Antibody Fv design against ribosomal protein uL23

The target is large ribosomal subunit protein uL23 from a Micrarchaeota archaeon.

Target sequence: MIIAILRTEKAMNDLMNNKLYFIVDLRATKPQIKEFVEKNFNVKVESVRTHINMRGEKIAIVKLAKDYNANEILDKITIG

Starting Fv, numbered sequentially along each chain: VH: QVQLVQSGAEVKKPGASVKVSCKVSGYTNKFDIIHWVRQAPGKGLEWMGGFYPFLDSAIYAQKFQGRVTMTEDTSTDTAYMELSSLRSEDTAVYYCATSNLANVLSGRFDPWGQGTLVTVSS VL: QSVVTQPPSVSAAPGQKVTISCSGSSSNLGDNPFSWYQQLPGTAPKLLIYDNNKRPSGIPDRFSGSKSGTSATLGITGLQTGDEADYYCGTSENVGSLGVFGGGTKLTVL

Backbone model:
């Protein structure tokens, strides 16, 4: 399950690298995250990386395929 | 423009349940999260939980876990909050409000419903 | 709980400026942005400021916001009697409460 989109300075800077940062459920797997993002945002995902930070939160870093723009996707989610 | 219109005031006895509705008109964004926030008389705002329509699931504040259920009827664009085992301290105005998945961490709630007064008394 | 603290009241005369502070006390807040809400008597809260310093359409620029660390400030210039209201800051925890509100500040315009 996706809980939130991160908008930290690091996350916002990585929009230039075509990456979106999510907080996800601890049980979420990379294939599940990829499938969710592709289905719900109508994009293709190049890669998913995950790590657990010092606060125990699972962070997913999702790089979009080059035909898609992370900034445009974030704007569409925000505006609707 | 999105508007949230809530059901009317309710009077309940301790131990009962209440189900407050929040009709969304002009709803255009499946990534909007529907929050429920209450305000006891003369008190501040208290977040109860948020419903994620695109997941058909909710996150509840720990204080309310086990007593609250948040749902949506997509055929009517109406969100519901049901609070069970009511006590006198549950007397409050209950608001629905929306945020977006991309800005949920800012505590940015806009718009708000008009509020629903729930009075719990013997 | 009381993760965010506001003064219970502030006052100033018409035409003057006030500031309302909002102090965070929990590491769970991280660097999440703050929002501000105005609640006129008998009405629902209304968003004044989001993302620390941005105004929604229709909010005049005499309302301003800023953030320093886990603390935020709402500024109101050119005070009007119609500004008498309760003011709440809001933010979120990354995991847990998605809505963290201060206790509110009552503004009186004298």
């Amino acid at each position: 399950m996706i809980i939130a989109i991160l908008r930290t300075e690091k996350a916002m800077n990585d929009l230039m690298n075509n990456k979106l940062y999510f907080i996800v459920d601890l049980r979420a797997t990379k294939p599940q995250i990829k499938e969710f993002v592709e289905k719900n945002f109508n994009v293709k995902v190049e890669s998913v990386r995950t790590h657990i930070n010092m606060r125990g939160e699972k962070i997913a870093i999702v790089k979009l395929a080059k035909d898609y723009n992370a900034n445009e996707i974030l704007d569409k989610i925000t505006i609707g | 423009q999105v508007q949230l219109v809530q059901s009317g005031a309710e009077v309940k006895k301790p131990g009962a349940s209440v189900k407050v509705s929040c009709k969304v008109s002009g709803y255009t964004n499946k990534f909007d999260i529907i929050h429920w926030v209450r305000q006891a008389p003369g008190k501040g705002l208290e977040w109860m939980g948020g419903f994620y329509p695109f997941l058909d699931s909710a996150i509840y504040a720990q204080k309310f876990q086990g007593r609250v259920t948040m749902t949506e009827d997509t055929s009517t664009d109406t969100a519901y909050m049901e609070l069970s085992s009511l006590r006198s301290e549950d007397t409050a105005v209950y608001y629905c409000a929306t945020s977006n998945l991309a800005n949920v961490l800012s505590g940015r709630f806009d718009p708000w419903g008009q509020g629903t007064l729930v009075t719990v008394s013997s | 709980q009381s993760v965010v603290t506001q003064p219970p009241s502030v006052s100033a005369a018409p035409g003057q400026k006030v500031t309302i502070s909002c102090s965070g006390s929990s590491s769970n807040l991280g660097d999440n942005p703050f929002s501000w809400y105005q609640q006129l008597p008998g009405t629902a809260p209304k968003l004044l400021i989001y993302d620390n310093n941005k105004r929604p359409s229709g909010i005049p620029d005499r309302f301003s916001g800023s953030k320093s660390g886990t603390s935020a400030t709402l500024g109101i210039t050119g005070l009007q009697t119609g500004d008498e209201a309760d003011y709440y800051c809001g933010t979120s925890e990354n995991v847990g409460s998605l809505g963290v509100f201060g206790g509110g500040t009552k503004l009186t315009v004298l």

All structures and binding effects here are computational predictions, not experimental measurements.

Trial 1. The modeled replacements are VH F54Q and VL N94R, and they appear to impair binding greatly. VH Phe54 rests against target Phe36, whereas glutamine only grazes it. VL Asn94 hydrogen-bonds to target Glu57, while arginine loses that bond and lies near target Arg55. Lost hydrophobic contact and charge repulsion may both contribute.

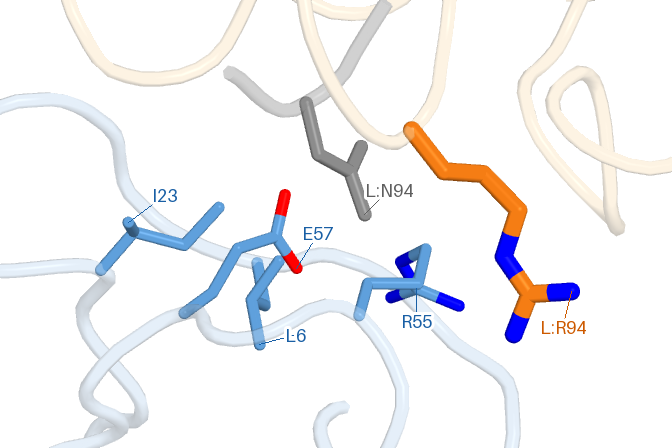
VL N94R near target Ile23, Arg55 and Glu57, with the old side chain gray, the new one orange and target residues blue. Here and below, any dashes link polar atoms that lie close in one sampled model; the text goes by what most predictions agree on, which may be fewer bonds.

Trial 2. Our model estimates that VH N29I, VH V104L and VL N94K sharply diminish binding. No reliable complex emerges, so explanations are tentative. Isoleucine cannot reproduce the side-chain hydrogen bond from VH Asn29 to the target Ile77 backbone, leucine may crowd target Ala4, and lysine again puts positive charge near target Arg55.

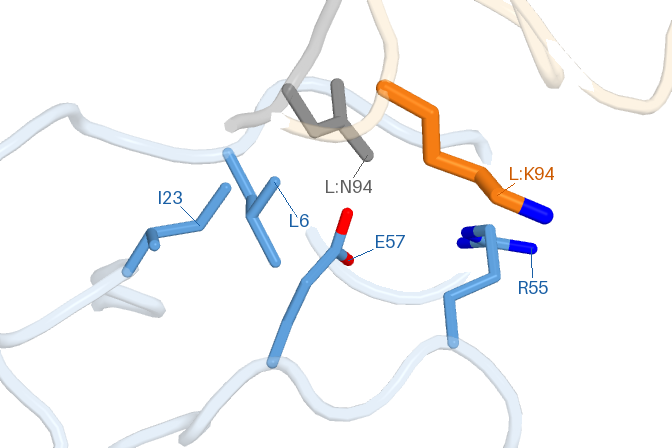
VL N94K overlaid on the earlier design's pose, near target Ile23, Arg55 and Glu57.

Trial 3. Should VH D32N and VH L55E be made, recognition is predicted to stay about the same. VH Glu55 keeps leucine's contact with target Phe36 and adds backbone-directed hydrogen bonds to target Met1 and Ile2, while VH Asn32 merely brushes target Gly80. The new bonds may only repay the cost of desolvating glutamate. The starting design remains the current lead.

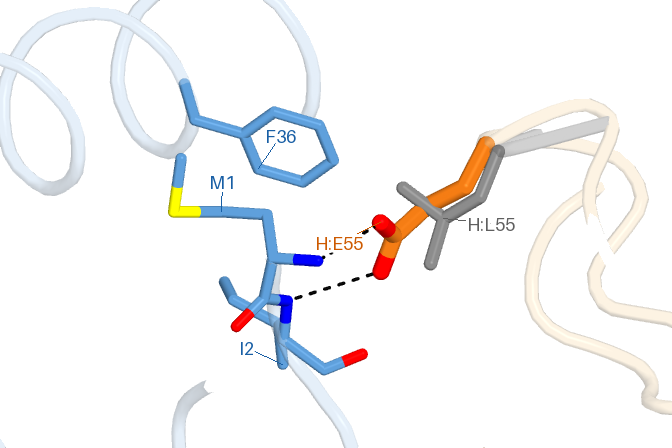
VH L55E beside target Met1, Ile2 and Phe36.

Trial 4. In silico, affinity with VH N100S and VH L105I falls far below that of the current lead. The shorter serine loses the bond from VH Asn100 to the target Ile77 backbone. VH Ile105 keeps target Ala4 and reaches Ile23, but VH Asn29 and VL Asn94 also lose their hydrogen bonds. These polar losses plausibly outweigh the extra packing.

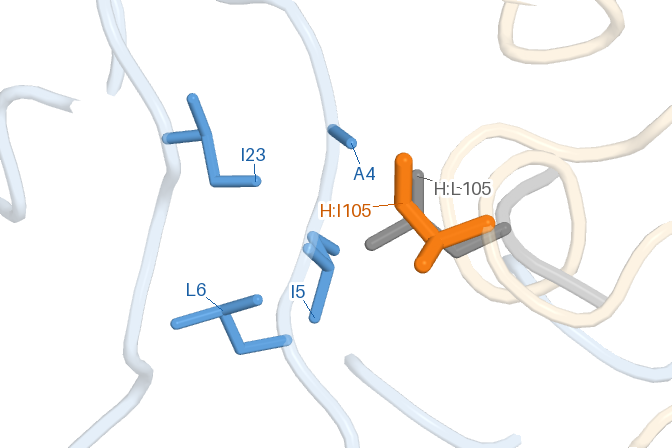
VH L105I near target Ala4, Leu6 and Ile23.

Trial 5. Model output for VL D31T and VL P33G: improved binding. Neither CDR-L1 position contacts the target steadily, before or after. In CDR-L3, however, VL Val95 gains packing against target Ile3 and Ile23 and a backbone hydrogen bond to Glu57, while VL Asn94 gives up its contacts. The effect seems indirect, perhaps through the flexibility of glycine. This variant becomes the current lead.

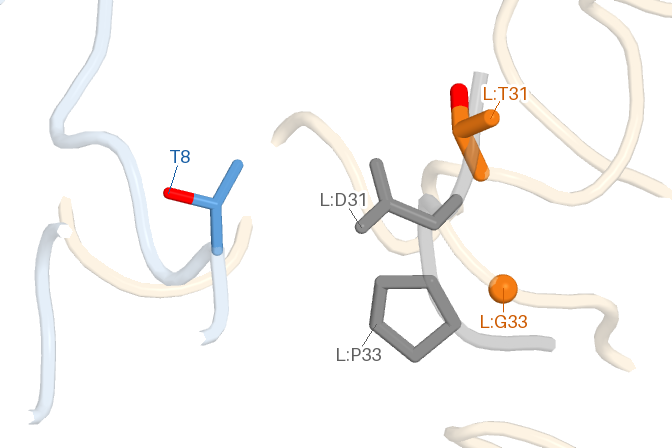
VL D31T and P33G, shown with target Thr8.

Trial 6. Modeled here are VH Y27A and VH F31H, which appear to weaken binding severely. Alanine removes the bond from VH Tyr27 to the target Ile79 backbone and its contact with Gly80. VH Phe31 lies against target Phe41 and Ile77; the more polar histidine bonds to the Asn40 backbone but leaves Ile77. Both replacements shed nonpolar contact, which may explain the decline.

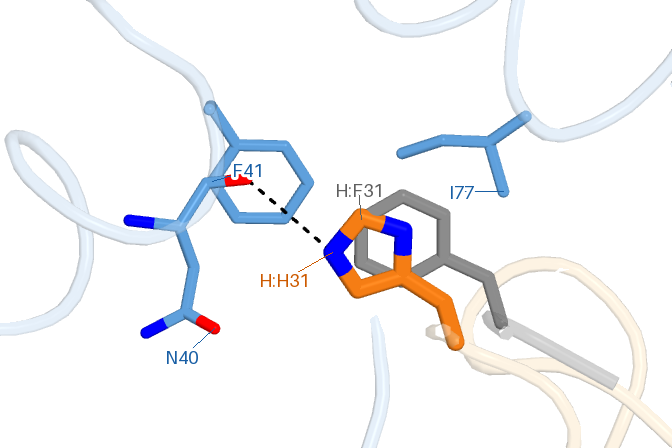
VH F31H among target Asn40, Phe41 and Ile77.

Trial 7. Our model estimates that VH Y52F and VH N100V greatly reduce binding. The complex cannot be placed with confidence. In the current lead, VH Tyr52 and Asn100 hydrogen-bond to the backbones of target Ile3 and Ile77, respectively. Neither new side chain can do so, which could leave those backbone groups without partners.

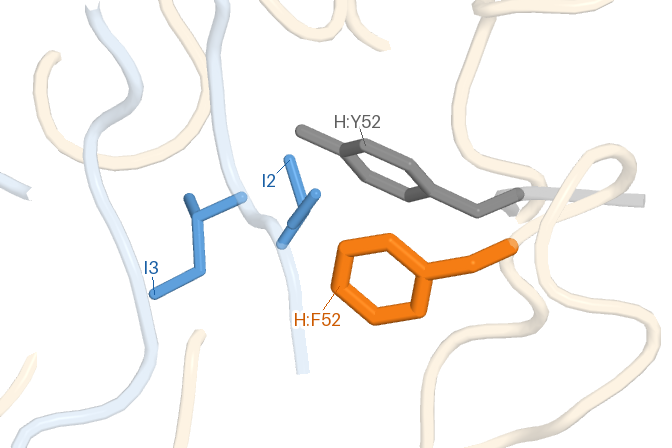
VH Y52F beside target Ile2 and Ile3.

Trial 8. With VH D32R, VH F54L and VL N28G, recognition is expected to improve. VH Leu54 preserves hydrophobic contact with target Phe36 and adds Asn40, which VH Lys30 now also engages. VL Gly28 makes a backbone hydrogen bond to target Arg55, which asparagine only skimmed. VH Arg32 has no steady contact, and VH Asn100 loses its bond to target Ile77. No single replacement can be credited, and all three enter the current lead.

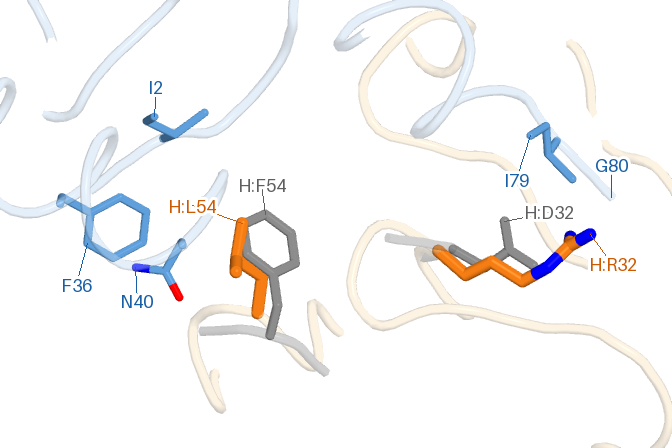
VH F54L and D32R with target Phe36, Asn40, Ile79 and Gly80.

Trial 9. Computed affinity with VH F31M and VH Y52W declines relative to the current lead. Methionine still meets target Phe41 and Ile77, and tryptophan retains both the packing and the backbone bond at target Ile3. Nearby, VH Asn29 loses a bond to the target Lys76 backbone and VH Lys30 packs less against Asn40. The contacts explain this result only weakly.

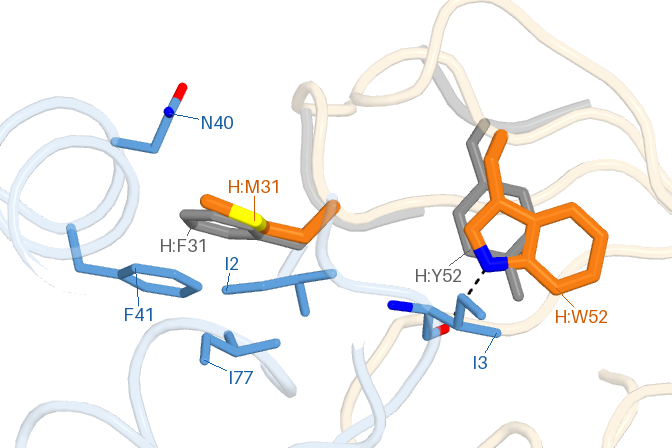
VH F31M and Y52W near target Ile3, Phe41 and Ile77.

Trial 10. Model output for VH N29F and VL G28E: impaired binding. Phenylalanine gives up the bond from VH Asn29 to the target Lys76 backbone and finds no stable contact. VL Glu28 touches target Arg55 but forms no salt bridge, and glycine's backbone bond disappears. Two hydrogen bonds thus seem to go with little return.

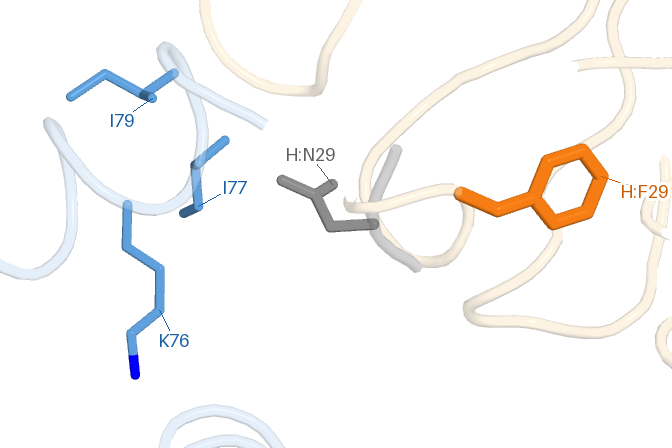
VH N29F near target Lys76, Ile77 and Ile79.

Trial 11. The modeled pair is VH N100S and VH L101I, and binding appears essentially unaffected. Serine largely withdraws from target Ile77. VH Ile101 keeps the main-chain bond to target Ile5 and trades Ile2 for Phe41 and Ile77. Serine may cost less than in trial 4 because the VH Asn100 bond is already absent, or because isoleucine compensates. Neither replacement is kept.

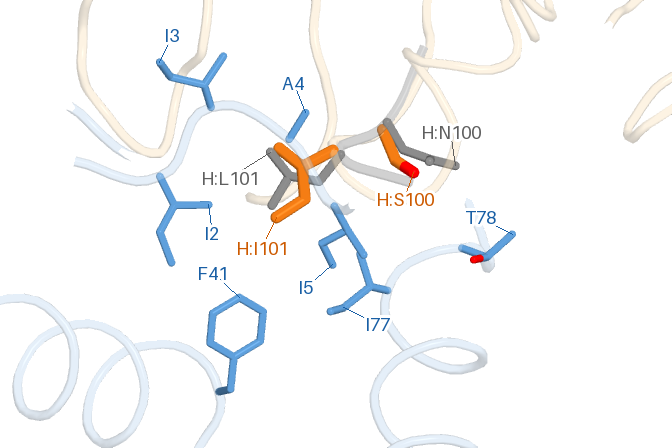
VH L101I and N100S with target Ile2, Ile5, Phe41 and Ile77.

Trial 12. Our model estimates that VH F31N and VL N94D diminish binding drastically. The resulting pose is too uncertain to interpret. Asparagine is probably a poor substitute for the ring against target Phe41 and Ile77, and aspartate would bring negative charge close to target Glu57.

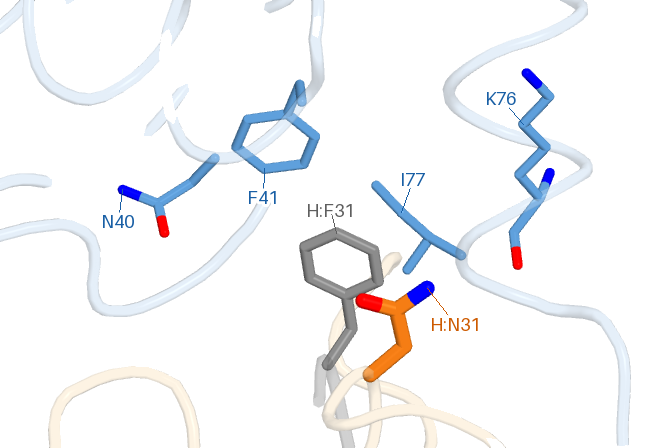
VH F31N superimposed on the earlier design's pose, near target Asn40, Phe41 and Ile77.

Trial 13. Should VH F31N and VH Y52P be made, recognition is predicted to deteriorate sharply. VH Asn31 touches target Ile77 but loses Phe41, and proline touches target Ile3 without tyrosine's hydrogen bond. VH Asn29 and Lys30 also lose bonds. New main-chain bonds from VH Leu54 to target Met1 and Ile2 apparently cannot compensate.

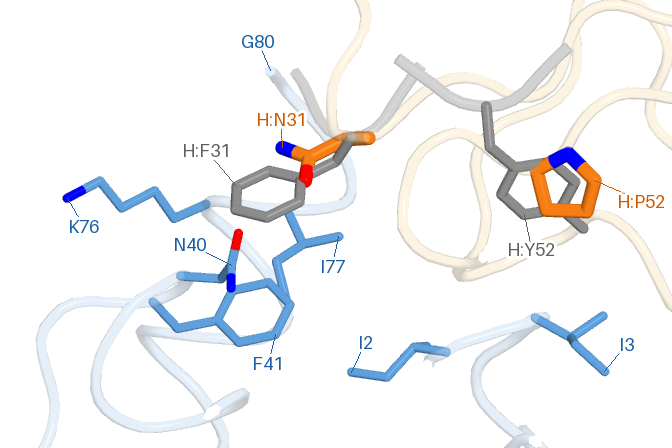
VH F31N and Y52P near target Ile3, Phe41 and Ile77.

Trial 14. In silico, affinity with VH N100K and VL N32Y drops far below that of the current lead. Lysine shifts from target Ile77 to bond with the Thr78 and Gly80 backbones, and tyrosine settles against target Leu6 and Arg55, which asparagine scarcely reached. Yet VH Leu101 loses its main-chain bond to target Ile5 and its contact with Ile2. The larger side chains may pull CDR-H3 out of position.

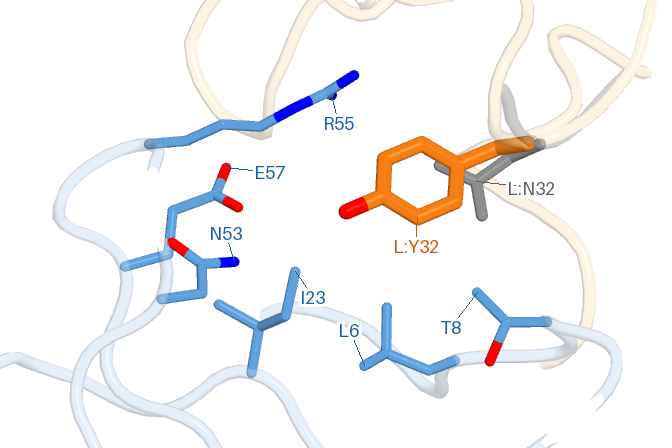
VL N32Y near target Leu6, Thr8 and Arg55.

Trial 15. Model output for VH R32W, VH Y52K and VL D51Y: greatly impaired binding. No dependable pose is found. Lysine removes the aromatic ring at target Ile3, tyrosine forfeits the salt bridge from VL Asp51 to target Arg7, and tryptophan adds bulk where arginine had no steady contact. Their effects cannot be separated.

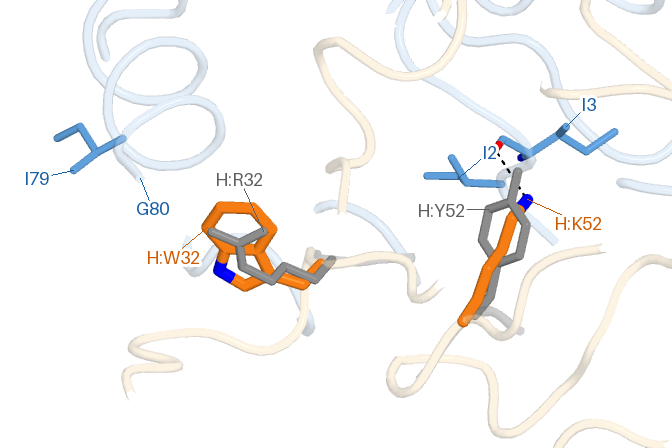
VH Y52K and R32W laid out with target Ile2, Ile3, Ile79 and Gly80.

Trial 16. Modeled next are VH K30H and VL V95R, which appear to weaken binding greatly. Histidine loses the hydrogen bonds from VH Lys30 to target Asn40. VL Arg95 bonds to the target Gly56 backbone and touches Glu57, but abandons Ile3 and Ile23, a nonpolar patch that likely suits valine better. The salt bridge to target Arg7 also goes.

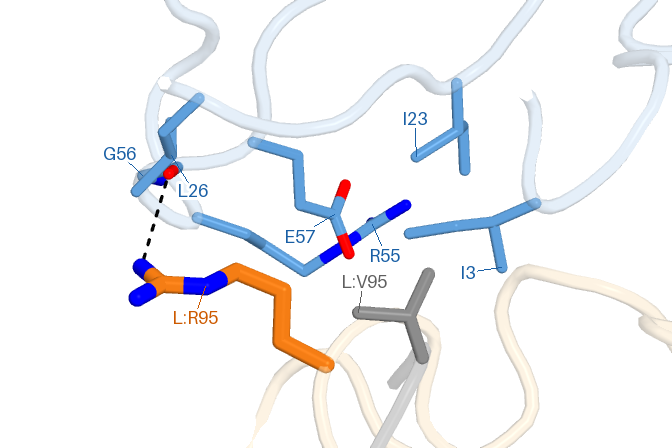
VL V95R near target Ile3, Ile23, Gly56 and Glu57.

Trial 17. Our model estimates that VH R108W and VL D51I boost binding. VH Arg108 has no steady contact, whereas tryptophan lies against target Thr78. VL Ile51 exchanges the salt bridge for packing on target Arg7. VH Ala102 also reaches target Thr78, and VH Asn100 regains its bond to the Ile77 backbone. Closer packing around CDR-H3 may outweigh the lost charge pair, and both replacements join the current lead.

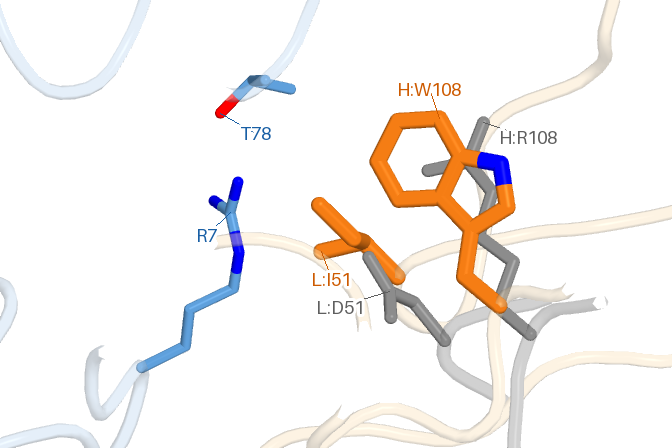
VL D51I and VH R108W with target Arg7 and Thr78.

The best design carries VH D32R, F54L and R108W with VL N28G, D31T, P33G and D51I. It has a confidently modeled interface and is predicted to bind far better than the starting Fv.

Final sequence: VH: QVQLVQSGAEVKKPGASVKVSCKVSGYTNKFRIIHWVRQAPGKGLEWMGGFYPLLDSAIYAQKFQGRVTMTEDTSTDTAYMELSSLRSEDTAVYYCATSNLANVLSGWFDPWGQGTLVTVSS VL: QSVVTQPPSVSAAPGQKVTISCSGSSSGLGTNGFSWYQQLPGTAPKLLIYINNKRPSGIPDRFSGSKSGTSATLGITGLQTGDEADYYCGTSENVGSLGVFGGGTKLTVL

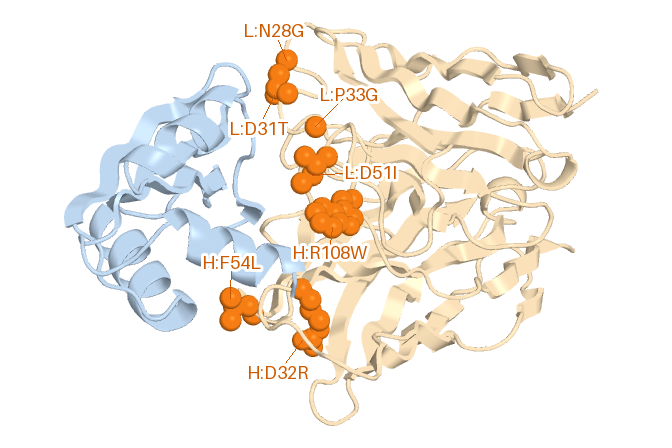
The final complex, with the target pale blue, the Fv pale orange and side chains that differ from the start as orange spheres.

The predictions favor a binder that combines hydrophobic packing with hydrogen bonds to the target's backbone near both termini. At the N-terminal end, they favor VH Tyr52 bonding to target Ile3, leucine or isoleucine at VH 101 pairing with Ile5, and compact, nonpolar VL Val95 against Ile3 and Ile23. At the C-terminal end, they favor asparagines at VH 29 and 100 for the target Ile77 backbone, with VH Trp108 on Thr78. Between these sites, VH Phe31 covers target Phe41 and Ile77, VH Lys30 bonds to Asn40, and VH Leu54 meets Phe36. Glycines at VL 28 and 33 accompany gains, and the salt bridge to target Arg7 appears dispensable.

The predictions disfavor polar residues at VH 31, loss of the hydrogen-bonding ring at VH 52, charge at VL 94 or 95, and new contacts that come at the expense of the bond to target Ile5. Every trial combines replacements, so these preferences remain inferences.